# Designing a minibinder for a DUF3124 domain-containing protein

Target sequence: MKRSRLYHMALVLVVFSLAASSCDETTKGKRPKISDFDNRAAEIKPSDSLQYGSTYLSVYSQIYSFSENAIHDLTATVSFHNTSSSENIIITKADYFNTDGDIIKSYVNTPVYIRPLETLQIVIAEEDEDGGTGGNFIFDWAKAPEKPEPLFEAVMISTVGQQGLSFTTVGRRIQ

Starting binder: DEIPFGATVLEFEDGERVAVDFDDPDFAALFREDDRLKQPVPVRLYLPDRSEPAEATLFWFEQ

Co-folded model of the target and the binder:
């Protein structure tokens, strides 16, 4: 067999690999707030005497429409609010689960800080259906004693033609 | 009232209920023809798998 056939097979493999690796990252993912988690590492020491909690937040990437067989996609914005005017809050976990309770993504798995009155956000784009009709987040967090708890909210929005629907969910402390 | 089983339902402040159907021209006509929707209007949103409603807002874009 000629060298040119082997060369074309190698080129096909390289092109296939490049196309597969670049498909989603280059055309999507312009999320303005995800990078904030990467630049805010926090250290927790045993001597810090922090108080810990966990919060559940419903996040709808989809809702049923006119029946159980009709699904409509939403954009969801998840907001992490530090309601303290004086102290950092530390987020130690932010995990996103689908309707079946399976983890989709861990947005925070090492401690990150949120400054007083700062808000961080995650956007679940309309094209992102992974959460389904019963998606949710679990947040684990730490705060200074006698300081207010963080607030977690989601805003869901849909626009179809000239029609709009928006609604919100608020996190519920579970631990 | 003929709201389909398992529908997502909007409830207006006067108690009127409407099934959400973004692909239905009659649902879209509600936004154009109902004076309540000339500005953002608060509604209750009943999801079929939840017992408690969510607070929601309907709005319409004029061109």
């Amino acid at each position: 067999m000629k060298r040119s056939r082997l060369y074309h097979m190698a080129l096909v493999l390289v092109v296939f690999s490049l196309a597969a690796s670049s498909c989603d990252e280059t055309t999507k993912g312009k999320r303005p707030k995800i990078s904030d988690f990467d630049n805010r590492a926090a250290e927790i020491k045993p001597s810090d005497s922090l108080q810990y909690g966990s919060t559940y937040l419903s996040v709808y990437s989809q809702i049923y429409s006119f029946s159980e067989n009709a699904i409509h996609d939403l954009t969801a914005t998840v907001s992490f609010h530090n309601t303290s005017s004086s102290e950092n809050i530390i987020i130690t976990k932010a995990d996103y689960f689908n309707t079946d309770g399976d983890i989709i993504k861990s947005y925070v798995n090492t401690p990150v800080y949120i400054r007083p009155l700062e808000t961080l956000q995650i956007v679940i784009a309309e094209e992102d259906e992974d959460g389904g009709t019963g998606g949710n987040f679990i947040f684990d967090w730490a705060k200074a004693p006698e300081k207010p708890e963080p607030l977690f909210e989601a805003v869901m929005i849909s626009t179809v033609g000239q029609q709009g629907l928006s609604f919100t969910t608020v996190g519920r402390r579970i631990q | 009232d003929e709201i389909p089983f398992g529908a997502t339902v909007l409830e207006f402040e006067d108690g009127e209920r409407v099934a959400v159907d973004f692909d239905d021209p009659d649902f879209a006509a509600l936004f154009r023809e109902d004076d309540r929707l000339k500005q953002p209007v608060p509604v209750r949103l009943y999801l079929p798998d939840r017992s408690e409603p969510a607070e929601a807002t309907l709005f319409w874009f004029e061109q």

All structures and binding outcomes here are model predictions, and experiments might show something different.

## Contacts with the target's strands and loops

Binder Phe61, in a loop, rests against target Thr159 and Gln162 and hydrogen-bonds to Gln162 through its backbone. What does Phe61Pro do?

Prediction: It ranks far worse than the starting design, with no reliable placement on the target. Proline removes both the aromatic ring and the backbone NH, probably undermining packing and hydrogen bonding together.

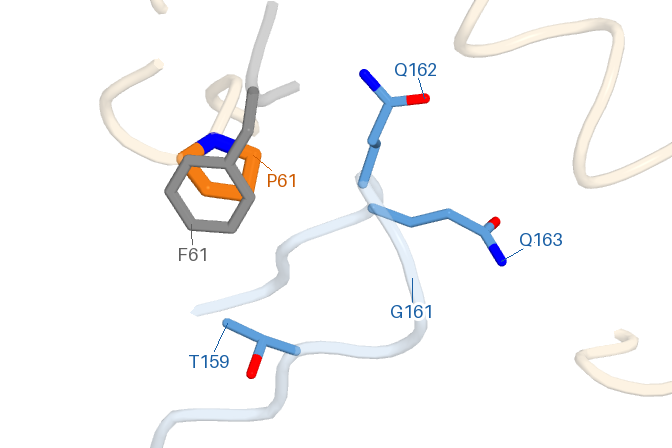
Phe61Pro overlaid on the earlier pose near target Thr159 and Gln162, with the old side chain gray, the new one orange and target residues blue. These views use one predicted model apiece and draw its polar contacts as dashes; the description keeps to bonds found in a majority of the models.

Binder Asp21, also in a loop, lies against target Phe66. How does Asp21Ile fare?

Prediction: This candidate is a far poorer predicted binder, and its position is uncertain. Although isoleucine might seem to suit an aromatic neighbor, aspartate may be needed to shape the loop.

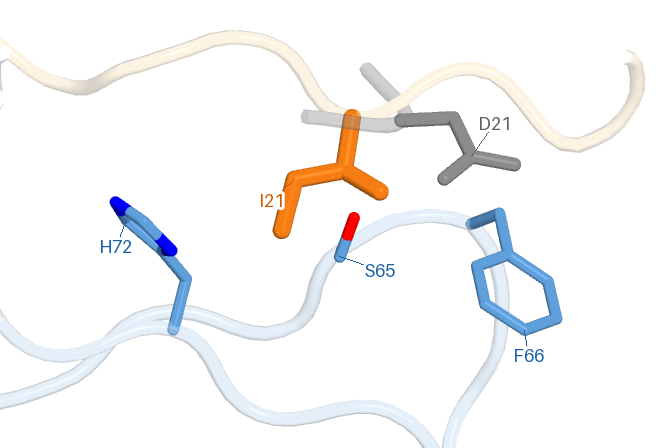
Asp21Ile overlaid on the earlier pose near target Ser65, Phe66 and His72.

Leu45, in the binder's third strand, contacts target Phe167. What follows from Leu45Phe?

Prediction: The design ranks worse and has no dependable binding arrangement. A rigid ring may fit poorly where the more flexible leucine sits.

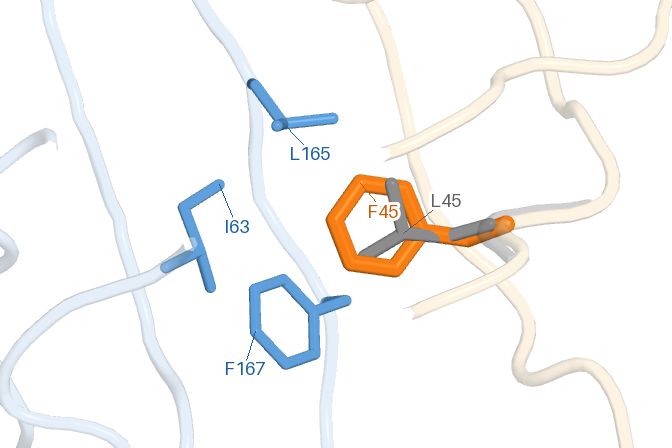
Leu45Phe overlaid on the earlier pose near target Ile63, Leu165 and Phe167.

Ala56, in the binder's fourth strand, also meets target Phe167. How does Ala56Ile compare?

Prediction: It ranks far worse, and the docking is uncertain. There is probably too little room here for a branched side chain.

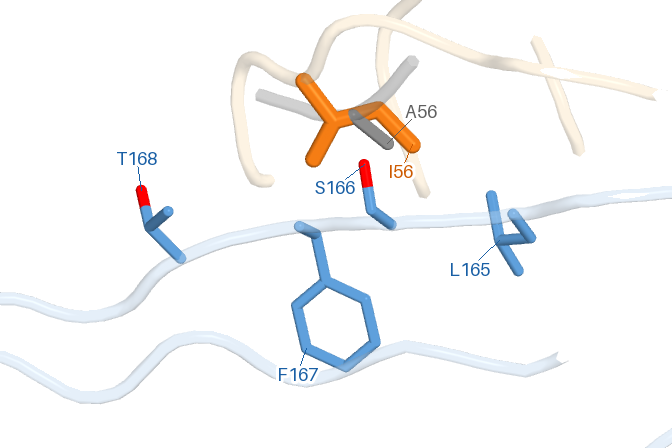
Ala56Ile overlaid on the earlier pose near target Leu165, Ser166 and Phe167.

## The hydrogen-bonded edges

What happens when Phe61Gln replaces the binder ring that lies against target Thr159 and Gln162?

Prediction: The result is a poorer predicted binder without a trustworthy pose. Glutamine retains the backbone NH, so the ring itself appears to matter.

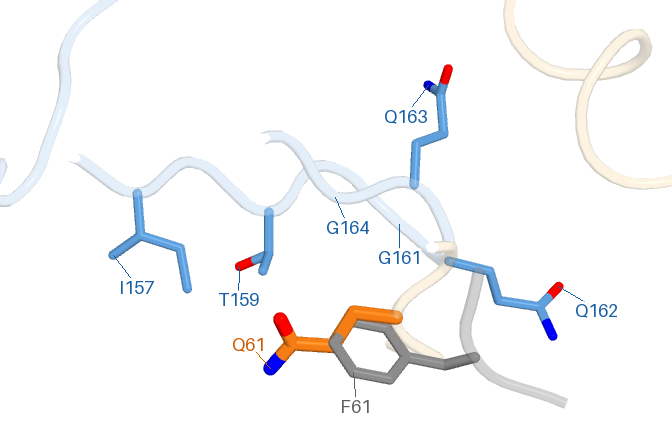
Phe61Gln overlaid on the earlier pose near target Ile157, Thr159 and Gln162.

How does Phe61Asn, a shorter amide facing the same target residues, fare?

Prediction: It ranks worse than the running best, still the starting design, and cannot be placed reliably. All the replacements tried here give up a broad nonpolar surface, and proline's extra backbone constraints may explain its larger penalty.

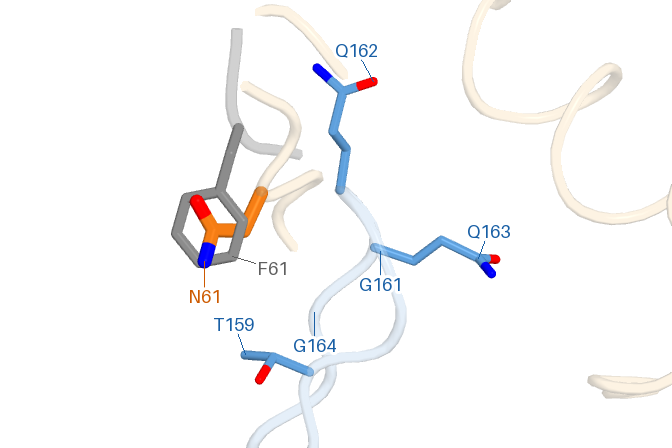
Phe61Asn overlaid on the earlier pose near target Thr159 and Gln162.

Binder loop residue Thr8 hydrogen-bonds to the backbone of target Tyr64, while its own backbone pairs with target Ser65. What does Thr8Glu do?

Prediction: This candidate ranks worse, with its pose in doubt. The longer glutamate probably cannot reproduce threonine's close hydroxyl bond.

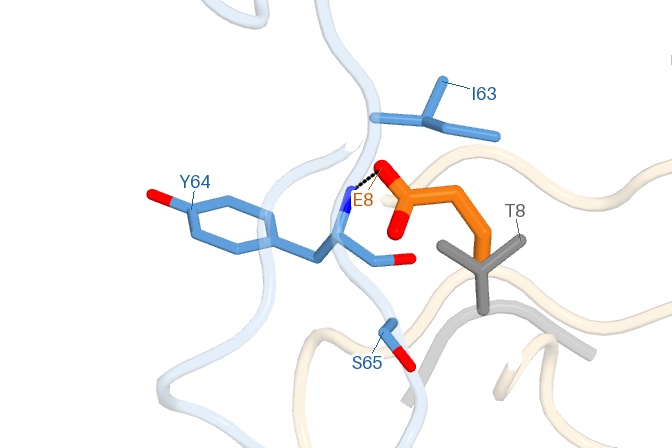
Thr8Glu beside target Ile63, Tyr64 and Ser65.

Thr57, in the binder's fourth strand, pairs backbone to backbone with target Ser166. What is the effect of Thr57Val?

Prediction: It is a better predicted binder and becomes the running best. The backbone pairing persists, and binder Phe5 gains contact with target Glu68. Valine favors strands and may steady this one, though the local contacts do not explain the gain.

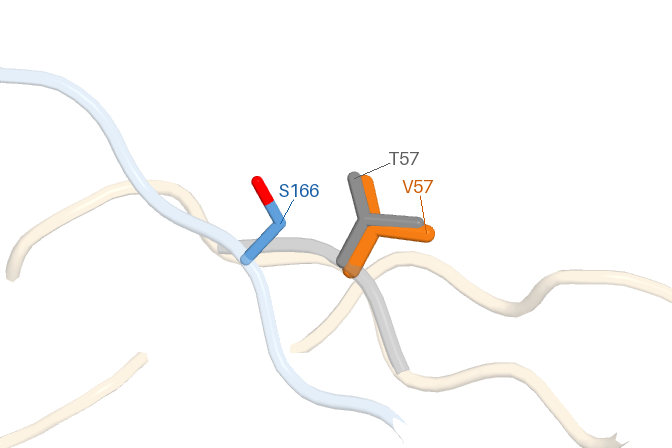
Thr57Val beside target Ser166.

## The rim of the interface

Ala28, in the binder's helix, only grazes target Gln163. How does Ala28Leu fare?

Prediction: It ranks worse than the running best. Leucine does settle against target Gln163, but binder Phe22 loses contact with target Leu165. The added bulk may trade a useful hydrophobic contact for a less useful one.

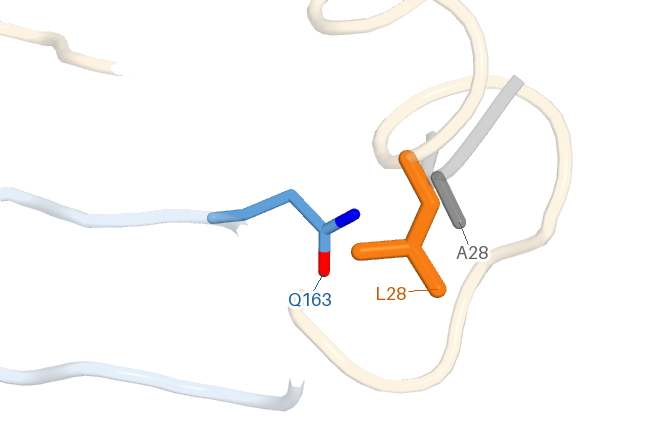
Ala28Leu beside target Gln163.

Binder loop residue Glu62 just brushes target Gln162. What comes of Glu62Asp?

Prediction: The ranking is about the same, and the change is not kept. Aspartate makes no lasting target contact, which suggests that the original touch contributes little.

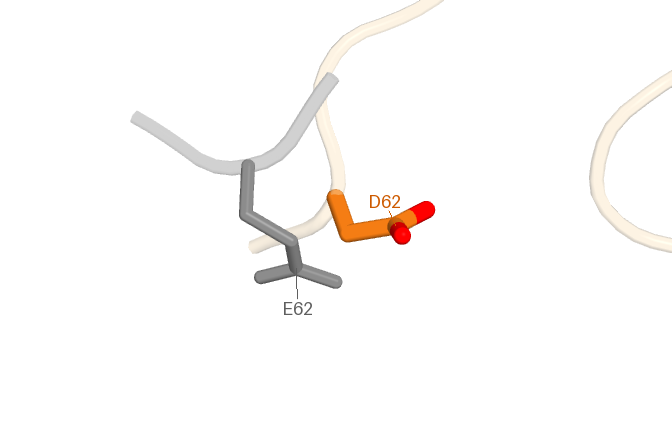
Glu62Asp, with the old binder overlaid on the new pose and no target residue close enough to draw.

Binder loop residue Arg50 both hydrogen-bonds to target Tyr60 and lies against it. What does Arg50Glu do?

Prediction: The charge reversal gives a poorer predicted binder. Glutamate still hydrogen-bonds to target Tyr60 but no longer packs there, and binder Phe5 loses target Glu68. Arginine's long, positive side chain probably suits the aromatic ring better.

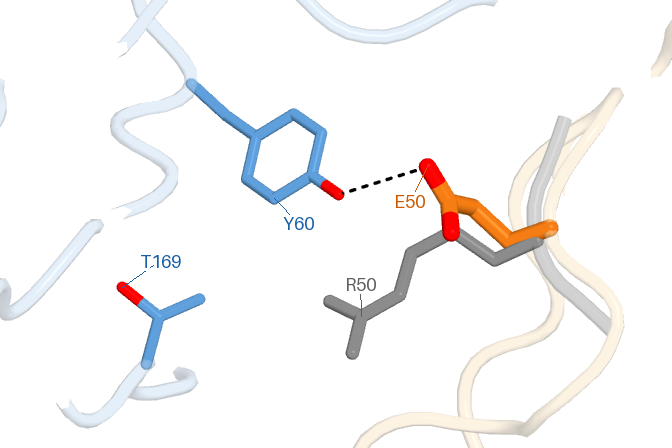
Arg50Glu beside target Tyr60 and Thr169.

Gln63, at the binder's C-terminus, has only a glancing contact with target Gln162. How does Gln63Arg compare?

Prediction: It ranks about level with the running best and is not adopted. Arginine's contact is just as faint, so this end seems to tolerate an added charge.

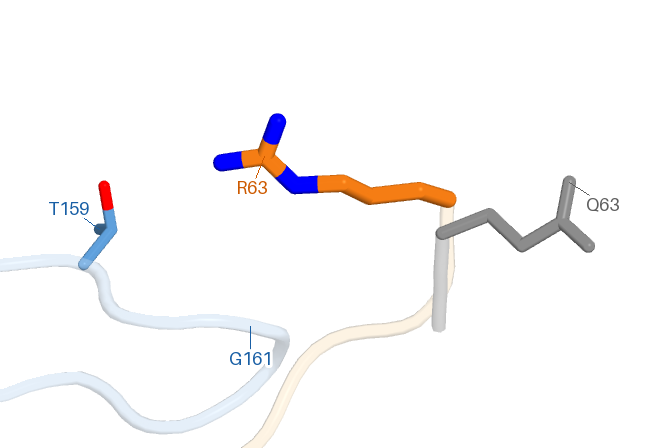
Gln63Arg near target Thr159 and Gly161, with the old binder overlaid on the new pose.

## Around the hydrophobic patch

Leu10, in the binder's first strand, scarcely reaches target Leu165. What follows from Leu10Arg?

Prediction: The candidate ranks far worse, and no reliable pose emerges. So light a contact hardly explains this. Leucine may instead support the binder's core, where a charge would be costly.

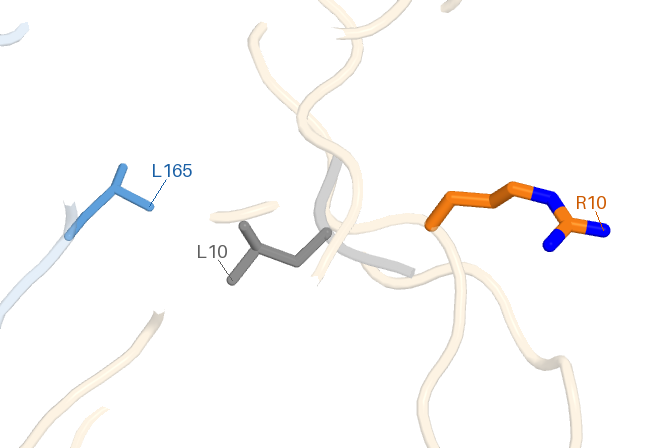
Leu10Arg overlaid on the earlier pose near target Leu165.

Binder Thr8 bonds to the backbone of target Tyr64 and Ser65. What happens with the uncharged replacement Thr8Gln?

Prediction: It is a far poorer predicted binder whose placement is unresolved. Since both glutamate and glutamine lose ground, the likely problem is their length and missing hydroxyl rather than charge.

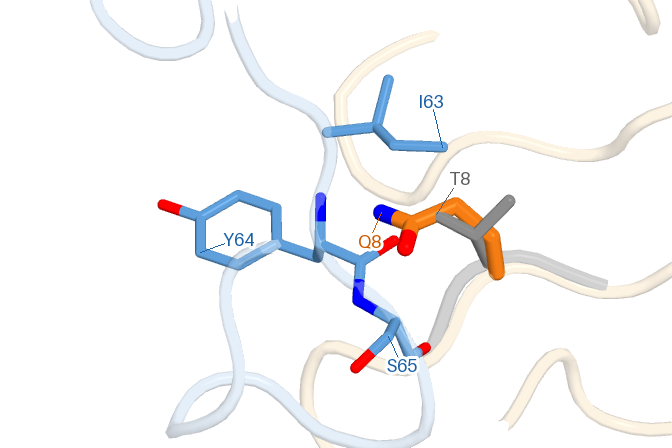
Thr8Gln overlaid on the earlier pose near target Ile63, Tyr64 and Ser65.

In the running best, binder helix residue Phe27 only skims target Gln163. What does Phe27Ala do?

Prediction: It ranks worse. Alanine also skims that residue, but binder Phe22 stops packing against it, gaining contacts with target Ile63 and Ser65 and a backbone hydrogen bond to the latter. The ring at position 27 may help hold Phe22 in place.

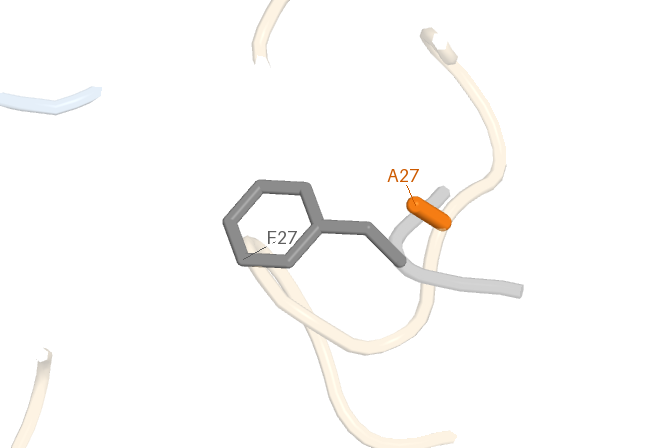
Phe27Ala, with the old binder overlaid on the new pose and no target residue close enough to draw.

Binder loop residue Val20 forms a backbone hydrogen bond with target Phe66. How does Val20Leu fare?

Prediction: This candidate ranks better and takes over as the running best, carrying Val20Leu/Thr57Val. Leucine preserves the bond and adds contact with target Ser65, probably because its longer reach fills space that valine leaves open.

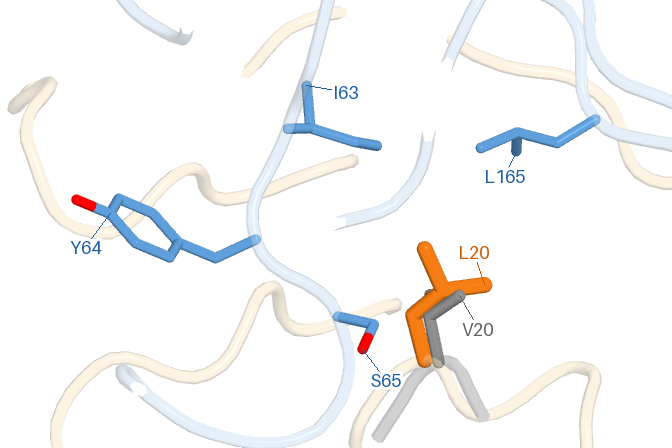
Val20Leu beside target Ile63, Tyr64, Ser65 and Leu165.

Ala54, in the binder's fourth strand, makes marginal contact with target Phe167. What is the effect of Ala54Leu?

Prediction: The design is a better predicted binder, so the change joins the running best. Leucine nestles against target Phe167 and Thr169, likely covering more nonpolar surface. Unlike binder position 56, this site appears to have room to spare.

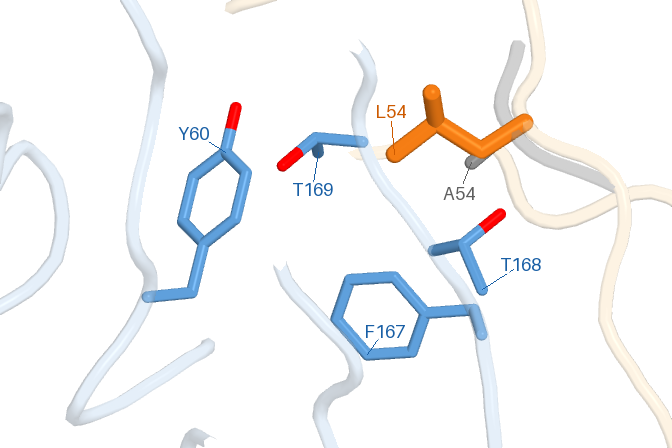
Ala54Leu beside target Tyr60, Phe167 and Thr169.

Binder Phe27 now has no consistent contact with the target. What does Phe27Gln do?

Prediction: It ranks worse than the running best. Glutamine brushes target Gln163, but binder Phe22 loses its backbone hydrogen bond to that residue, and binder Leu58 loses target Leu165. As with alanine, removing the ring seems to unsettle other interface residues.

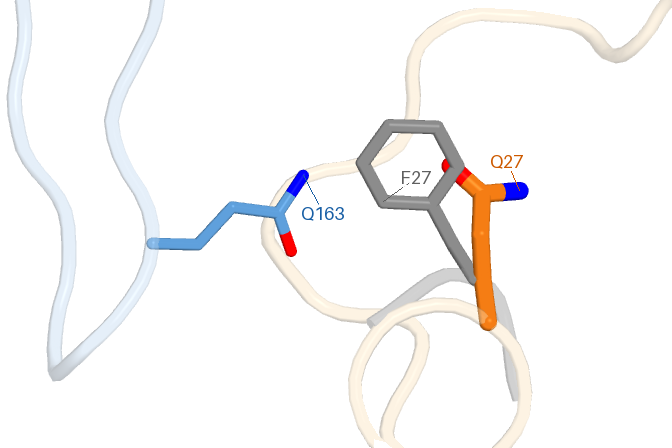
Phe27Gln beside target Gln163.

## The resulting interface

The best design overall carries Val20Leu/Ala54Leu/Thr57Val. It ranks far better than the start, and its interface is predicted with confidence.

Final binder: DEIPFGATVLEFEDGERVALDFDDPDFAALFREDDRLKQPVPVRLYLPDRSEPLEAVLFWFEQ

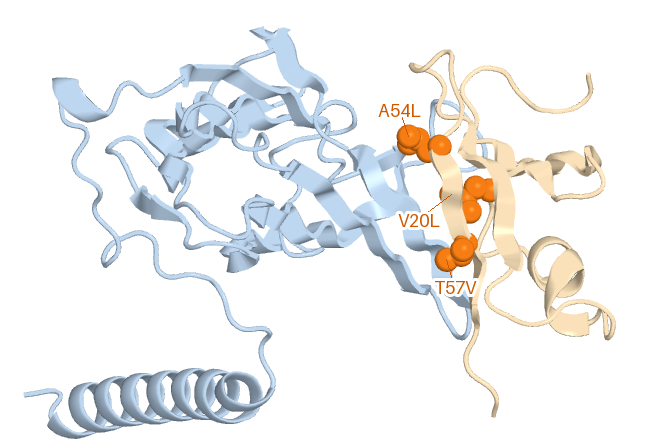
The final complex, with the target pale blue, the binder pale orange and the side chains that differ from the start as orange spheres.

The predictions favor a binder that pairs its backbone with two stretches of the target. Binder Val57, Phe59 and Phe61 bond to target Ser166, Gly164 and Gln162, while binder Thr8 and Leu20 bond to target Ser65 and Phe66. Among the side chains tried, strand-friendly valine is preferred at 57, short hydroxyl-bearing threonine at 8, aspartate at 21 and an aromatic ring at 61.

The nonpolar contacts call for a careful match in size. Against target Phe167, the predictions favor leucine at binder positions 45 and 54 but a small alanine at 56, and against target Ser65 they favor leucine at 20. Binder Phe22 and Leu58 cover target Leu165, and binder Arg50 suits target Tyr60.

The predictions argue against crowding binder positions 28, 45 and 56, reversing the charge at 50, or putting proline or an amide at 61. They also favor keeping binder Leu10 and Phe27, which seem to support the interface from behind. Binder positions 62 and 63 appear more forgiving.